# Reading the interface of a minibinder and a carrier protein

The starting design is a 68-residue minibinder that lays two helices against a carrier domain-containing protein from Pseudomonadota.

Target sequence: MTGTRVINLLVKIGLPPDLLHSAESDWQLRTDLGLSSAETLHLQVQLEQLGCTGFNLWDTHDYSLQELETMITAPEENAHSALGRSEVNHG

Starting binder: SNPLIKRINSIKEKFAYYTRITGRERARIAAAREGRPDLTEEEIDAIIEKDYRNFQRIYESIVKEELN

Co-folded model of the target and the binder:
């Protein structure tokens, strides 16, 4: 299943849910989804409001859905993983 | 001095450039996913212009919200 958080953001921005339910994790925002520039701006803002500030969707790199999902879900776990021996909340 | 506004301003400058370089291809792909793979260049140009207007409106809304 392509990442649920990324899909929810894209639906919220206005992409067709039927298209997104067919999407695979390696689909790219520009090449496969054809995100408009307005949609890209909205997505960037949504990601930054979630605390994901390492994203620059305007880079030369065309981000995939899997890359976005990893970055959205990883900031909290990256902080815990970066600490190494710190407790991992599996709650 | 707001970090989000600074980043968005940098994106806006890059947006004008990337609209010219990638915008047509992105519009063609979006149209194809909607079952319209054969739009004319004039139709694609109209999509890009509407996209630019929407971008400006969203950008202004974000700046206003962040300054308030």
């Amino acid at each position: 299943m392509t990442g649920t958080r990324v899909i929810n953001l894209l639906v919220k921005i206005g992409l067709p849910p039927d298209l997104l339910h067919s999407a695979e994790s390696d689909w790219q925002l520009r090449t496969d989804l054809g995100l408009s520039s307005a949609e890209t701006l909205h997505l960037q803002v949504q990601l930054e409001q979630l605390g994901c500030t390492g994203f620059n969707l305007w880079d030369t790199h065309d981000y995939s859905l899997q890359e976005l999902e990893t970055m959205i879900t990883a900031p909290e776990e990256n902080a815990h993983s970066a600490l190494g021996r710190s407790e991992v909340n599996h709650g | 001095s707001n970090p989000l506004i600074k980043r968005i301003n940098s994106i806006k400058e890059k947006f004008a450039y990337y609209t010219r370089i990638t915008g047509r291809e992105r519009a063609r792909i979006a149209a194809a996913r909607e079952g319209r793979p054969d739009l004319t260049e004039e139709e694609i140009d109209a999509i890009i212009e509407k996209d630019y207007r929407n971008f400006q409106r969203i950008y202004e809304s974000i700046v206003k919200e962040e300054l308030n």

Every structure and binding effect described here is computed, not measured.

On the binder's first helix, R26, I29 and R33 meet target residues 30–35, while R7 pairs with target E48. On the second, D51 sits where a target helix begins at S37, and F55, I58 and I62 gather around target L41. Each candidate edits the parent sequence, meaning the best design so far.

## 1. R33Y and D51Y

Binder R33 hydrogen-bonds to the backbone of target L33, and binder D51 to target S36, S37 and A38. With both replaced by tyrosine, the binder's hold is predicted to loosen. No reliable pose emerges, and this candidate cannot separate the two edits.

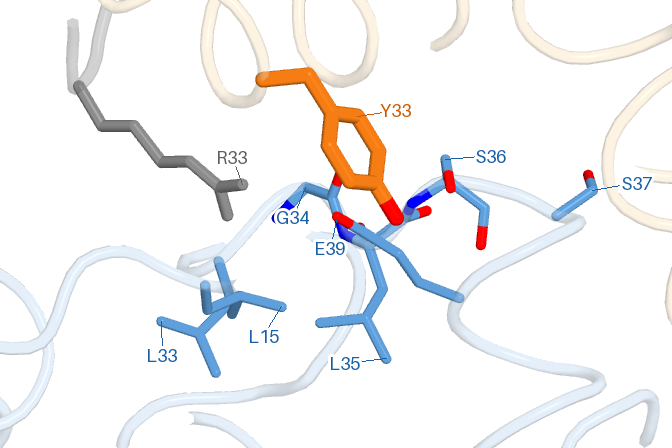
R33Y laid onto the parent's pose, with the old side chain gray, the new one orange, and target residues including L33 and G34 blue. These views use one predicted model apiece and draw its polar contacts as dashes; the text counts only contacts that most of the models share.

## 2. R7Y and I29L

Binder R7 forms a salt bridge with target E48, and binder I29 rests against target T31, D32 and G34. Versus the parent sequence, this candidate is predicted to be the weaker binder. Its placement is uncertain; either the lost charge or the altered branching could matter.

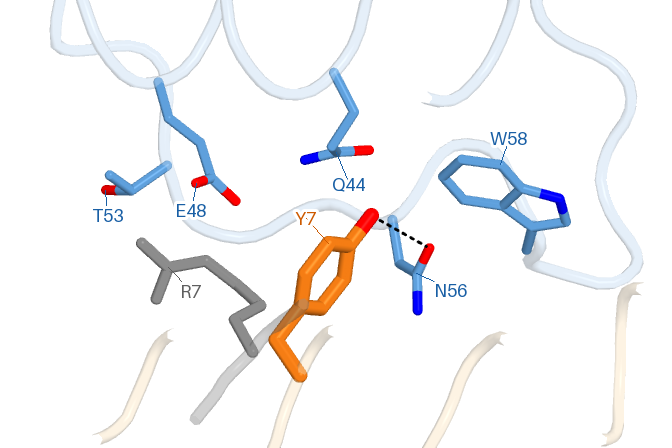
R7Y with target Q44, E48 and W58.

## 3. E34L

Here the edit replaces binder E34, which has no lasting target contact. Predicted binding is essentially unaffected. The leucine only grazes target P16, perhaps too lightly to help, and the edit is not kept.

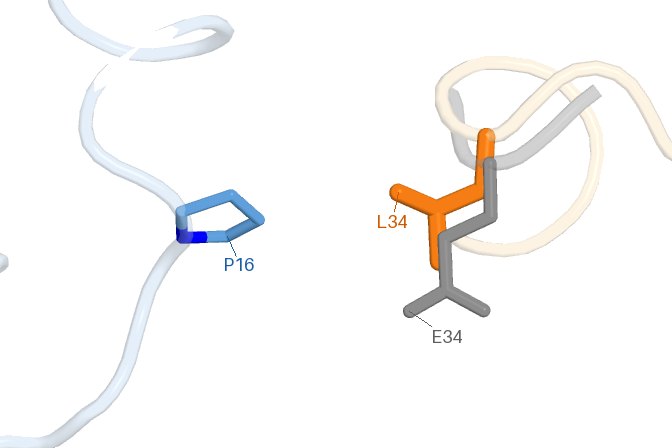
E34L with target P16.

## 4. D51Q

Binder D51 hydrogen-bonds to target S36 and S37 and to the backbone of S37 and A38. The prediction for D51Q is reduced affinity, with no dependable pose. Exposed backbone NH groups at the start of a helix favor a negative charge, which glutamine lacks, and its extra length may also fit poorly.

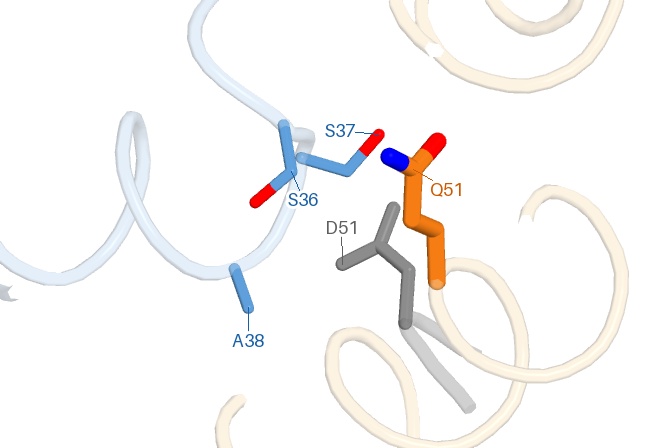
D51Q with target S36, S37 and A38.

## 5. R26E

Binder R26 lies along target R30 and G34, hydrogen-bonding to target S37 and the L35 backbone. With glutamate there, the hold is expected to loosen. The complex is not confidently modelled, but a shorter, acidic side chain plausibly covers this loop less well.

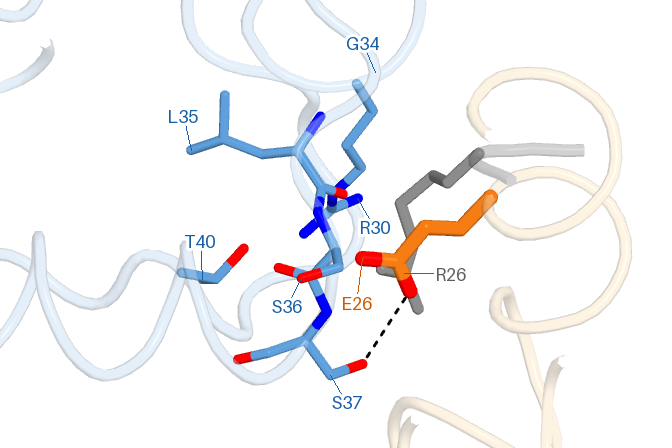
R26E with target R30, G34, L35 and S37.

## 6. D51Y

Tyrosine replaces binder D51 at target S36–A38, this time alone. Against the parent sequence, the candidate is computed to bind more weakly. It has no settled pose; a bulky, neutral ring probably cannot reproduce aspartate's compact hydrogen bonding.

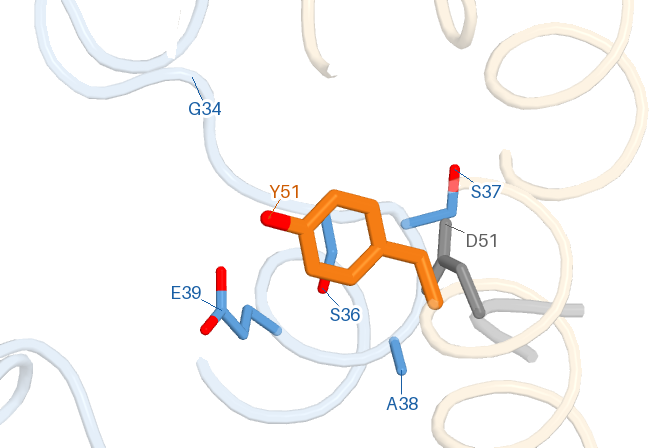
D51Y laid onto the parent's pose, with target S36, S37 and A38.

## 7. Y18F and A30R

Binder Y18 brushes target W58 and T60, and binder A30 just reaches target G34. Together, the edits enhance predicted binding, and this candidate becomes the parent sequence. Binder F18 now packs against target R30 and W58, while the binder's own R30 meets target G34 and S36. Both sites appear better filled, so neither edit can take sole credit.

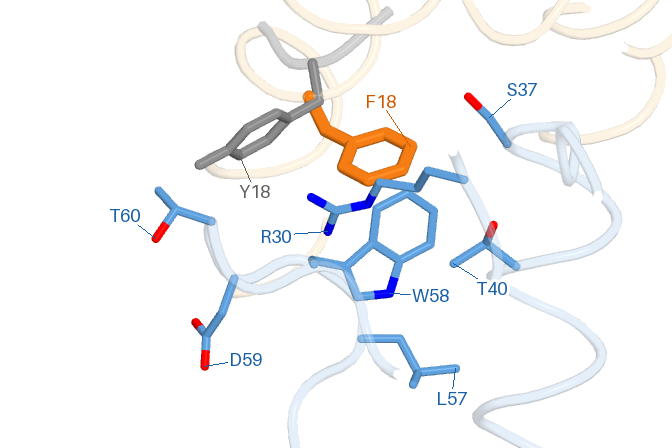
Y18F with target R30, W58 and T60.

## 8. R26K and I58V

Binder R26 spans target R30 and the G34 loop, while binder I58 touches target A38, L41 and H42. The pair is predicted to be affinity-reducing. No trustworthy pose is available, though both edits shorten a contacting side chain.

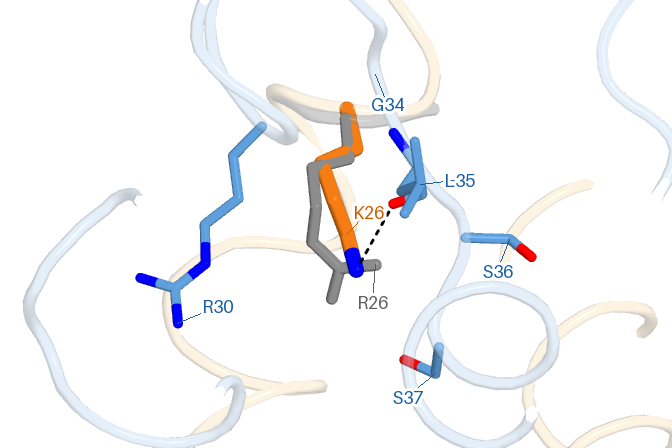
R26K with target R30, G34 and L35.

## 9. D51E

Binder D51, bonded to target S36–A38, gains a methylene and keeps its charge. With D51E present, the modelled hold loosens. Glutamate still bonds to target S37 but loses the hydrogen bonds to S36 and the A38 backbone. Binder F55 and I62 also lose contact with target A38 and V45, respectively. Charge alone seems insufficient without the matching length.

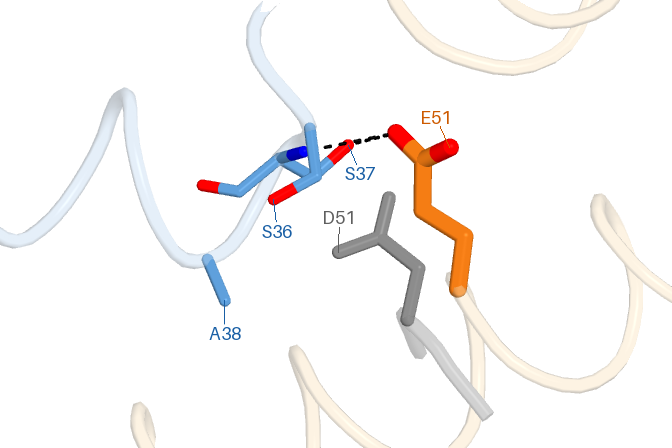
D51E with target S36, S37 and A38.

## 10. R26K

Lysine alone now replaces binder R26, which contacts target R30, G34, L35 and S37. Relative to the parent sequence, the expected binding is weaker. Lysine retains the target G34 and L35 contacts but gives up R30 and S37, and binder F18 also leaves target R30. Arginine's broad, flat end may matter more than its charge.

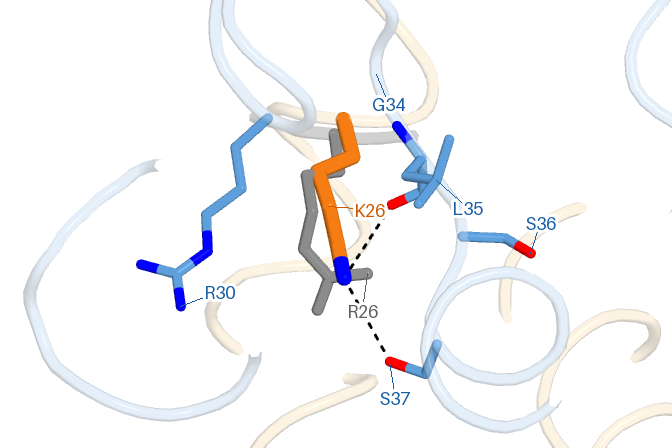
R26K with target R30, G34, L35 and S37.

## 11. E34L

Binder E34, still without a steady target partner, becomes leucine in a parent carrying F18 and R30. Computed binding is enhanced, and the edit is carried forward. Leucine now sits against target P16, while binder R30 gains contact with target L19 and a hydrogen bond to the target L33 backbone. The contrast with candidate 3 suggests that the leucine depends on the earlier edits, plausibly the arginine one helical turn away.

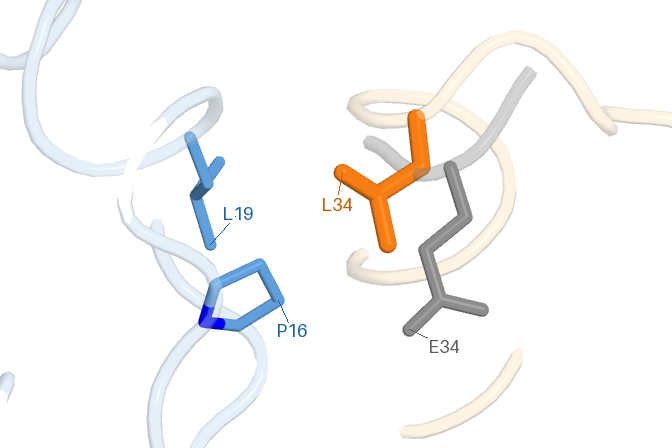
E34L with target P16 and L19, the old binder laid onto the new pose.

## 12. D51L and N54I

Binder D51 caps the target helix at S37 and A38, and binder N54 skims target A38. These edits are predicted to reduce affinity sharply, leaving no reliable pose. Leucine cannot accept the backbone's hydrogen bonds, a likely cost, although N54I may contribute.

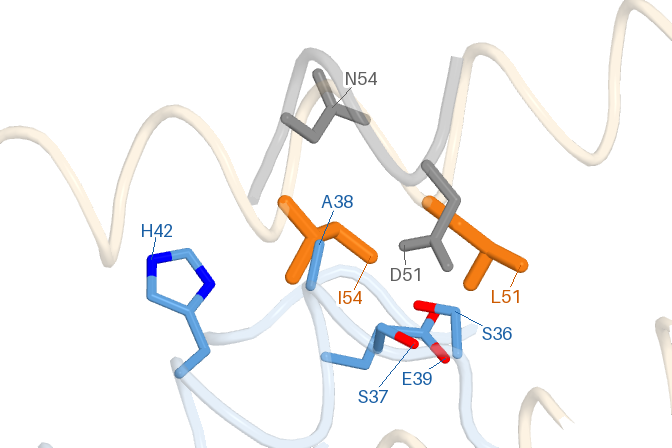
D51L and N54I laid onto the parent's pose, with target S36, S37, A38 and H42.

## 13. R30K and D51H

Binder R30 touches target L15, L19 and G34, bonds to the L33 backbone and forms a salt bridge with E39. Binder D51 holds target S36–A38. With both edits present, the hold is expected to loosen greatly. The pose is unresolved, but both polar networks may be disturbed at once.

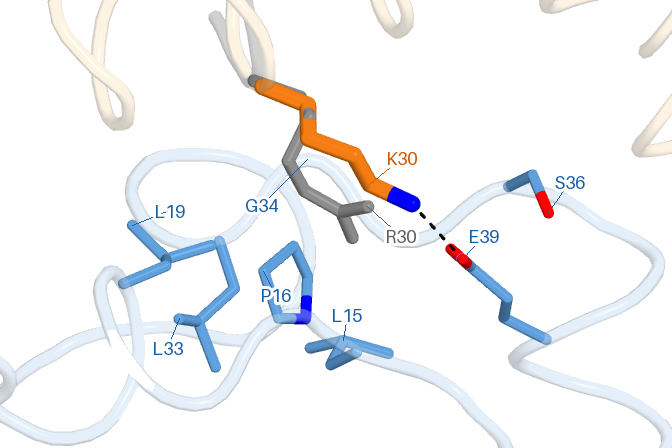
R30K with target L15, L19, L33 and E39.

## 14. I11Y and R26Y

Binder I11 touches target W58, and binder R26 contacts target R30, G34 and the L35 backbone. Versus the parent sequence, this candidate is predicted to bind about equally well, and it is not kept. Binder Y11 still meets target W58. Binder Y26 loses the backbone hydrogen bond but covers target R30 and G34, suggesting that a large, flat group can serve, unless Y11 is masking a cost.

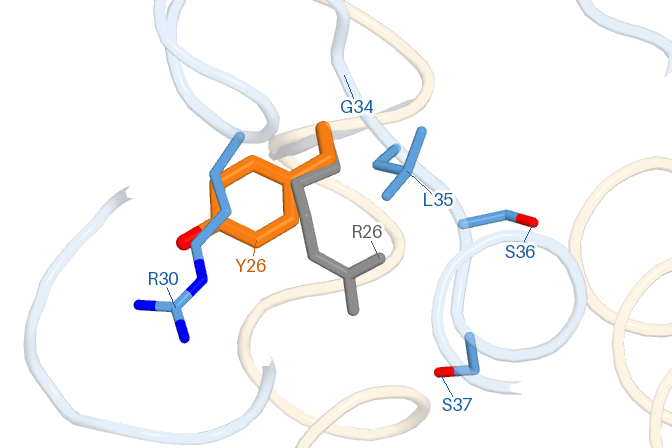
R26Y with target R30, G34 and L35.

## 15. R30F and F55W

Here the edits replace binder R30, which links the target L33 backbone and E39, and binder F55, which lies over target S37, A38 and L41. Predicted binding is greatly diminished, with no convincing placement. Phenylalanine cannot make arginine's polar bonds, and tryptophan may crowd the target helix.

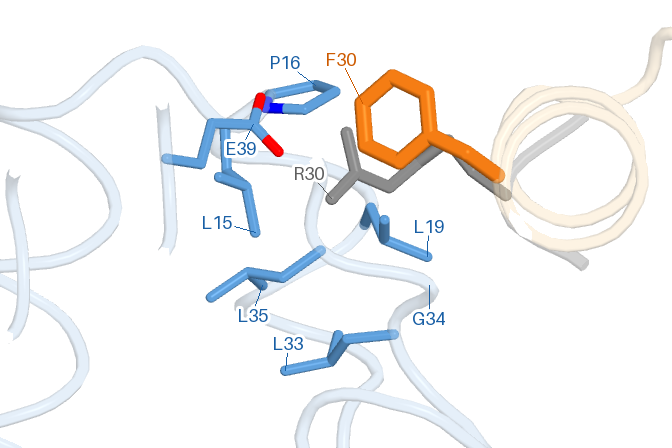
R30F with target L15, L19, L33 and E39.

## 16. I11L and Y59L

Binder I11 rests on target W58, while binder Y59 lightly touches target L41. The pair is predicted to be strongly affinity-enhancing, and both edits enter the parent sequence. Binder L11 packs against target L41, which binder L59 only grazes. Binder D51 shifts its packing toward target A38 and loses its bond to the S37 side chain. The helices may seat better, but these contacts do not explain so large a gain or show which edit supplies it.

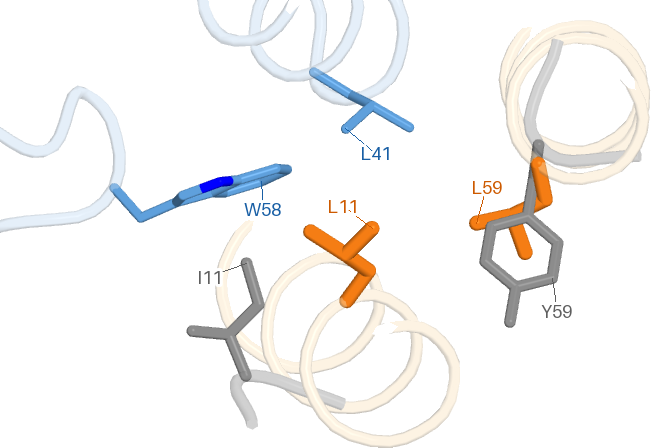
I11L and Y59L with target L41 and W58, the old binder laid onto the new pose.

## 17. R26D and I29H

Binder R26 contacts target R30, G34, L35 and S37, and binder I29 covers target T31, D32 and G34. With these edits, the predicted hold loosens severely. No clear pose results; aspartate is probably too short, and histidine may fit poorly where isoleucine lay.

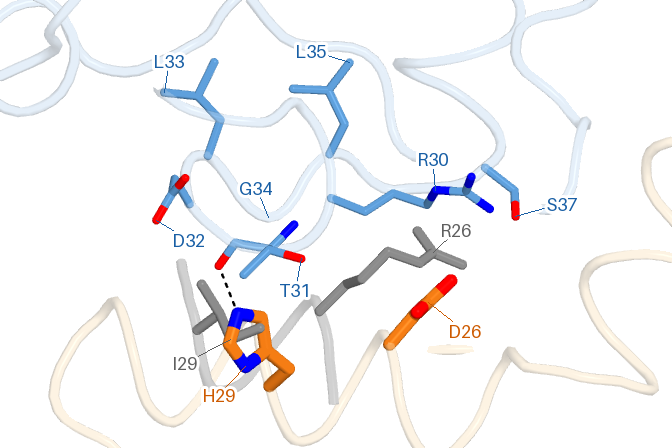
R26D and I29H with target R30, T31, D32 and G34.

## What the target wants from a binder

The best design overall is candidate 16: SNPLIKRINSLKEKFAYFTRITGRERARIRAARLGRPDLTEEEIDAIIEKDYRNFQRILESIVKEELN

It carries I11L, Y18F, A30R, E34L and Y59L, has a confidently modelled interface, and is predicted to bind far better than the start.

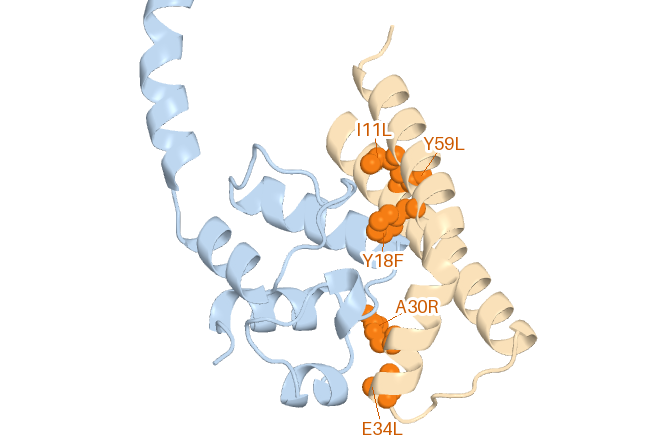
The final complex, with the target pale blue, the binder pale orange and side chains that differ from the start as orange spheres.

The predictions favor aspartate at binder position 51, capping the target helix at S37 and A38. Around the target's G34 loop they favor arginine at binder positions 26 and 30, the latter also reaching target E39. Tyrosine at 26 is tolerated alongside I11Y. Binder R7, I29 and R33 keep supporting contacts, though none is tested alone.

Nonpolar side chains complete the favored interface: binder L11, F55, I58 and I62 around target L41, with L59 nearby, and binder F18 against target W58. Binder L34 helps at target P16 once binder F18 and R30 are present.

The predictions argue against longer or neutral residues at binder position 51 and against lysine or acidic residues at 26. Even edits that preserve charge can lose the fit these sites appear to need.